A methionine on a helix of the target, a YdhR family protein from Mycobacteriales, lies where the CDR1 and CDR3 loops of a designed nanobody meet it. Beside it run a loop and a strand with backbone available for hydrogen bonding.

Target sequence: MHAQLITYKPAGIDNDRYAAEFIEPFTEYFAGLDTLVTKVWFGSPDTPVHGGFYVWQNKEAMDAFMSSDAAKDIMSREYITELTSQDWPVNVPSSIRSRGLSEANAV

Starting nanobody: QVQLVESGGGLVQAGDSLRLSCAASGRNYNAFNMGWFRQAPGKERERVASISSSDGSTDYADSVKGRFTISRDNAKRTLYLQMNTLKPEDTAVYYCAAWLGSPPDYWGQGTQVTVSS

That methionine is target M75; numbering is sequential along each chain, not by an antibody scheme. All structures and outcomes here are a model's predictions, plausible but untested. Each candidate is built on and compared with the template, the best design so far.

Problem: Can R27I, N30R, F32H and L100D together be regarded as beneficial?

Solution: No, they are predicted to be very detrimental, leaving no reliable pose. Isoleucine cannot reproduce binder R27's hydrogen bonds to the backbone of target R77, E78 and I80. Binder F32 and L100 both lay against target M75, which probably suits polar replacements poorly.

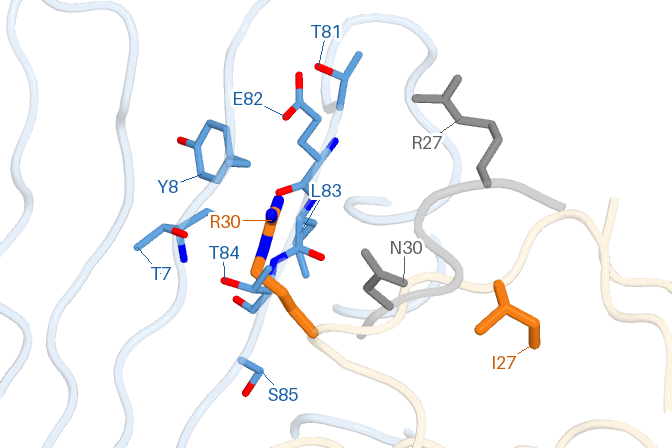
R27I and N30R overlaid on the template's pose near target T81 to S85, with old side chains gray, new ones orange and target residues blue. In every panel, a dashed line is a polar contact in that particular model; the discussion ignores those that don't recur across predictions.

Problem: What are S102Y and Y106W likely to do to binding?

Solution: Likely enhance it, and both enter the template. In CDR3, W106 rests against target K72, whereas tyrosine made no lasting contact; Y102 only grazes target D63. The broader ring may explain the gain, though neither substitution is tested alone.

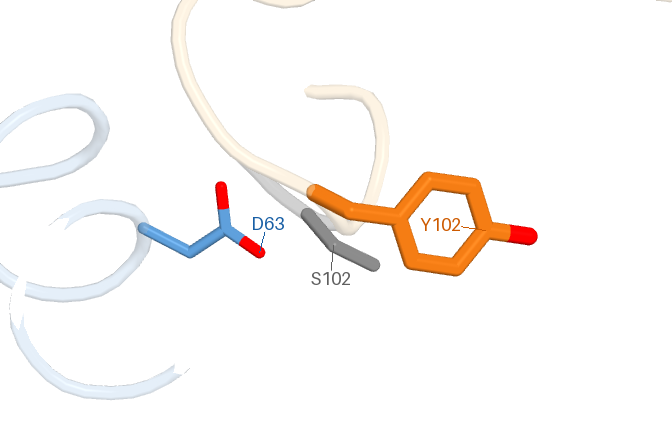
S102Y beside target D63.

Problem: Do R27T, A31V, L100T and D105E favour binding or disfavour it?

Solution: They strongly disfavour it in the model, and the nanobody cannot be placed confidently. Threonine may be too short to replace R27 at the target loop or L100 against target M66 and M75, but the other substitutions could contribute.

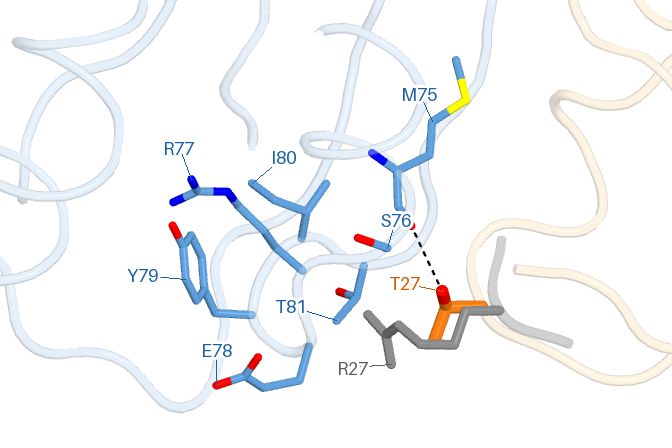
R27T beside target M75 to T81.

Problem: With F32L, S53P, S54R and Y102N, is binding tighter, looser or the same?

Solution: Looser, by prediction. In CDR2, R54 leans on target Q86 but loses serine's hydrogen bonds to target Q86 and D87. That may matter more than L32 retaining target M75 and the N102 backbone bonding to target S67.

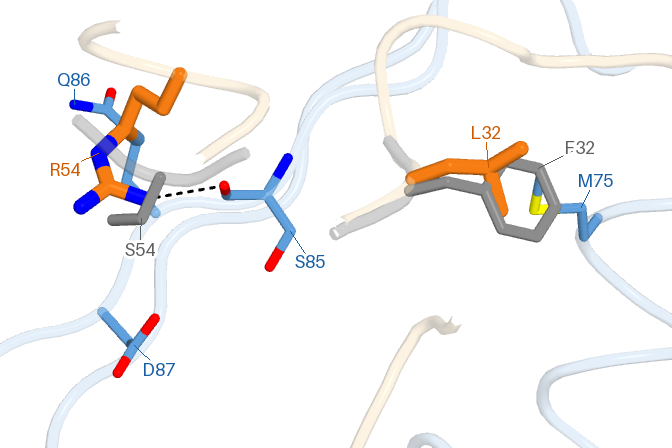
S54R and F32L with target M75, Q86 and D87.

Problem: Should G101N with D105S be avoided?

Solution: Yes, predicted binding drops sharply, with no dependable pose. Serine cannot keep binder D105's salt bridge to target K72, and asparagine may crowd target D63, M66 and S67, which G101 skimmed.

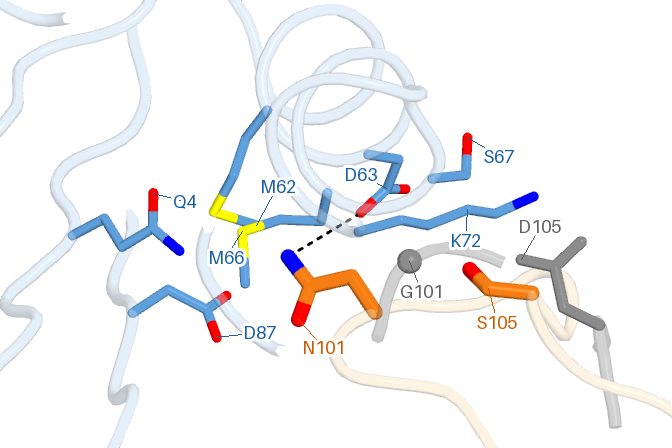
G101N and D105S with target D63, M66, S67 and K72.

Problem: Can S54G with L100A be regarded as beneficial?

Solution: No, the pair is predicted to be inconsequential, so the template stays. Binder A100 still meets target M66 and M75. G54 gives up serine's hydrogen bonds, perhaps offset by new ones from the backbones of binder A31 and Y102 to target L83 and D63.

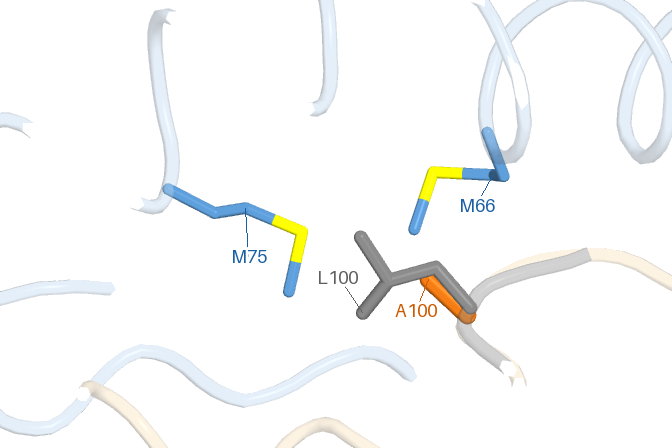
L100A with target M66 and M75.

Problem: What are R27Y and L100D likely to do to binding?

Solution: Likely diminish it greatly; no convincing pose emerges. The candidate removes the arginine that bonded to the target loop and puts a charge where leucine met target M66 and M75. Burying a carboxylate against methionines is usually costly.

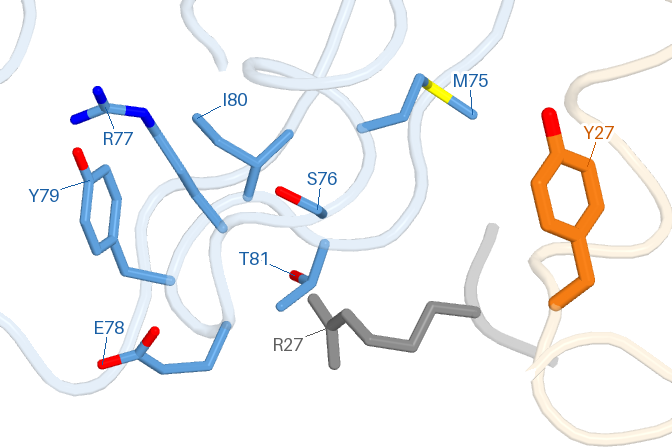
R27Y overlaid on the template's pose near target M75 to T81.

Problem: Do S53D and L100N favour binding or disfavour it?

Solution: They are predicted to disfavour it heavily, leaving the pose uncertain. Binder S53 only brushed target S85, so a polar amide facing the target methionines is the readier explanation, although the added charge may also hurt.

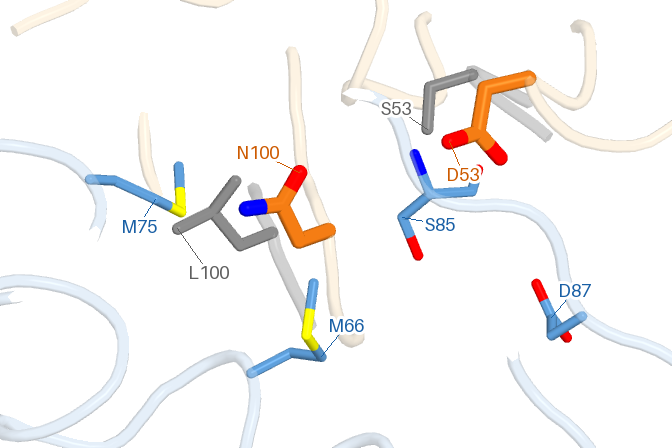
L100N and S53D with target M66, M75, S85 and D87.

Problem: What is the verdict on G101L with D105Q: tighter, looser or the same?

Solution: Much looser, as modelled, with no trustworthy pose. Neutral glutamine forfeits the salt bridge to target K72, while leucine adds bulk where glycine lay close to target M66 and S67.

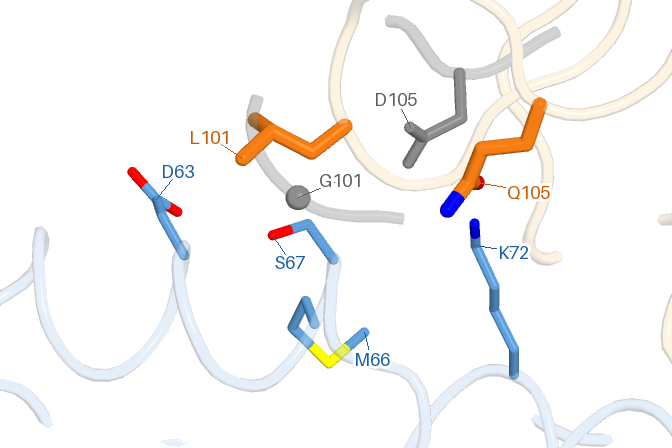
G101L and D105Q with target D63, M66, S67 and K72.

Problem: Should A31P with S54G be avoided?

Solution: Yes, computed binding falls steeply and the pose is unresolved. Binder A31 sat against target L83, and proline may distort CDR1 there. S54G was tolerated alongside L100A, which casts suspicion on proline without isolating it.

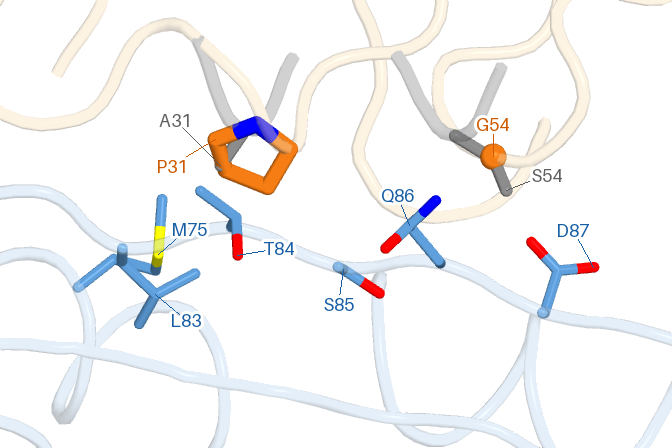
A31P and S54G with target L83 to D87.

Problem: Can N30L with S53A be regarded as beneficial?

Solution: Yes, a benefit is predicted, and both join the template. Binder L30 grazes target T84 as well as L83, and A53 brushes target S85 as serine did. These faint contacts do not explain the gain.

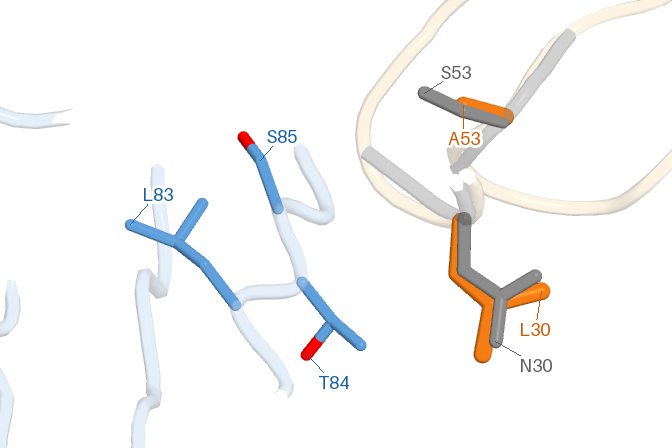
N30L and S53A with target L83, T84 and S85.

Problem: What are G101Y and Y102R likely to do to binding?

Solution: Likely weaken it severely, with no clear placement on the target. Both original residues made only glancing contacts near target D63, so crowding or lost glycine flexibility seems more plausible than a broken interaction.

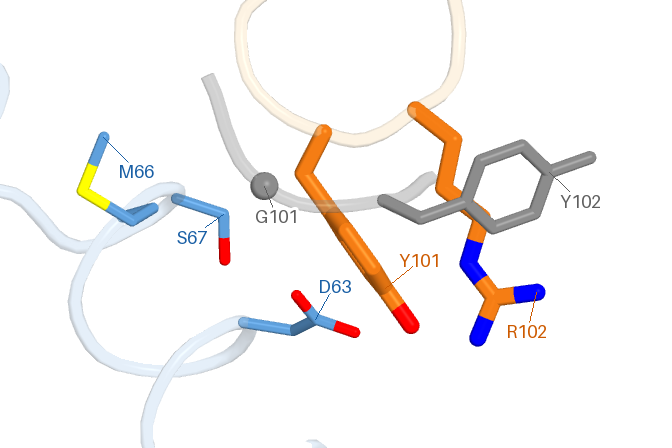
G101Y and Y102R with target D63, M66 and S67.

Problem: Do R27H, A31I, L100M and Y102S favour binding or disfavour it?

Solution: They favour it in the model, and this candidate becomes the template. Binder H27 keeps hydrogen bonds to the backbone of target R77 and I80, loses that to E78, and gains contact with T81. Binder I31 extends beyond target L83 to M66, T84 and S85, and pairs backbone to backbone with L83.

Binder M100 reaches target A71 and K72 as well as both methionines, while the restored S102 bonds through its backbone to target S67. Fuller nonpolar packing plausibly helps, but the credit belongs to the set.

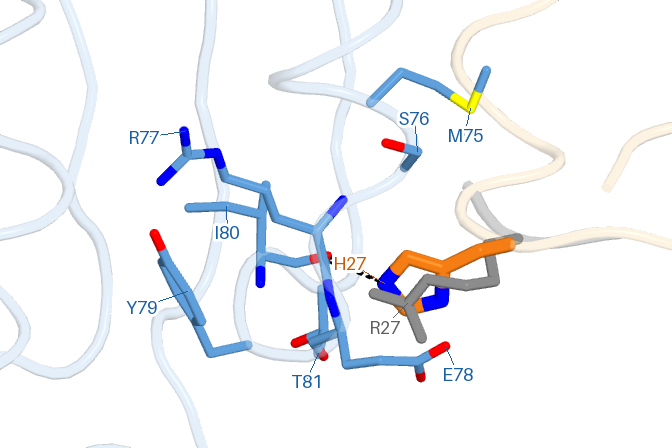
R27H with target R77, E78, I80 and T81.

Problem: With G101T and D105N, is binding tighter, looser or the same?

Solution: Far looser, by prediction, and without a settled pose. Asparagine keeps aspartate's shape but lacks the charge that paired with target K72. Branched threonine may also fit badly in glycine's place.

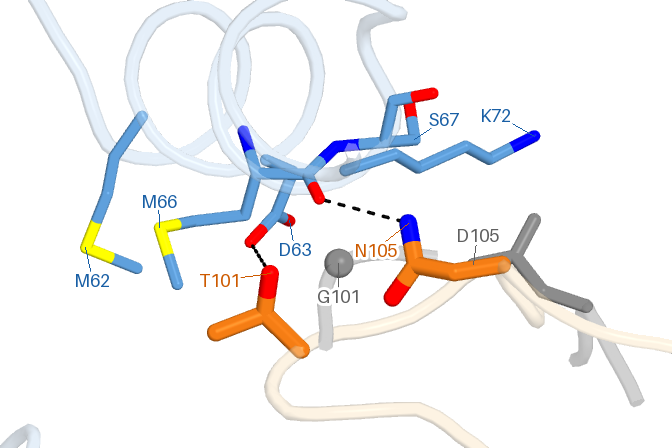
D105N and G101T with target D63, M66, S67 and K72.

Problem: Should the combination L30G, I31D, S54N and G101M be avoided?

Solution: Yes, expected binding plunges, and no pose is credible. The candidate strips away the nonpolar side chains that L30 and I31 laid along the target strand, introduces a charge there and again replaces G101. Any of these could contribute.

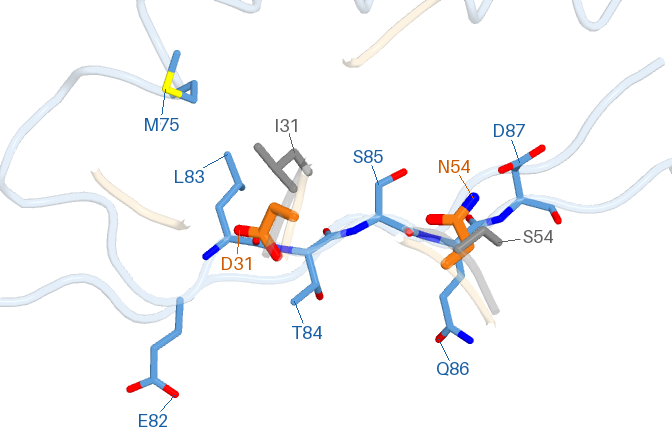
I31D and S54N overlaid on the template's pose near target E82 to D87.

Problem: Can I31L with S54N be regarded as beneficial?

Solution: No, the pair is predicted to be highly detrimental. Binder L31 loses target M66 and the backbone bond to L83. Binder N54 still bonds to target D87 but no longer to Q86. Binder L30 and W106 also lose their packing against target T84 and M75 respectively, suggesting that small shape changes unsettle the wider interface.

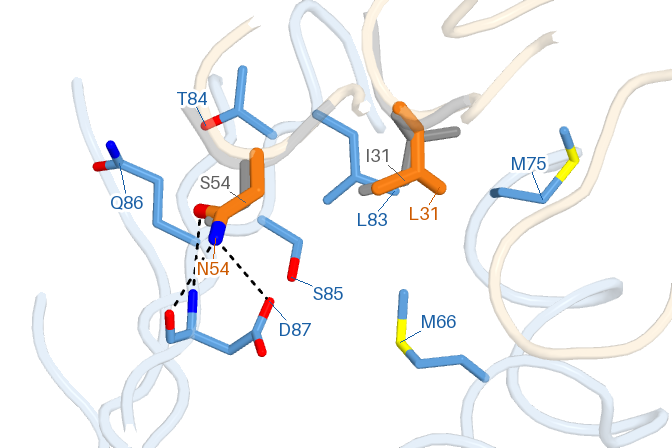
I31L and S54N with target M66 and L83 to D87.

The best design carries R27H, N30L, A31I, S53A, L100M and Y106W. It has a confidently modelled interface and is predicted to bind far better than the start.

Final nanobody: QVQLVESGGGLVQAGDSLRLSCAASGHNYLIFNMGWFRQAPGKERERVASISASDGSTDYADSVKGRFTISRDNAKRTLYLQMNTLKPEDTAVYYCAAWMGSPPDWWGQGTQVTVSS

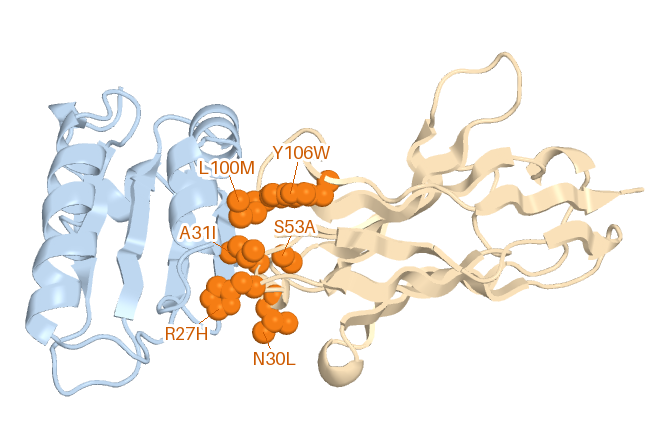
The final complex, with the target pale blue, the binder pale orange and side chains that differ from the start as orange spheres.

The predictions favour a binder that hydrogen-bonds to the target's loop and strand while covering target M66 and M75. The bonding calls for a donor such as histidine or arginine at binder position 27, the never-varied N28, and serine at 54. The packing calls for isoleucine at 31, phenylalanine at 32 and a nonpolar residue such as methionine at 100, with leucine at 30 along the strand. Target K72 is best met by aspartate at 105 and tryptophan at 106.

Although substitutions were only tried in combination, the predictions argue against polar residues at binder position 100, replacing G101 or D105, proline or aspartate at 31, and even the conservative-looking pairing of I31L with S54N.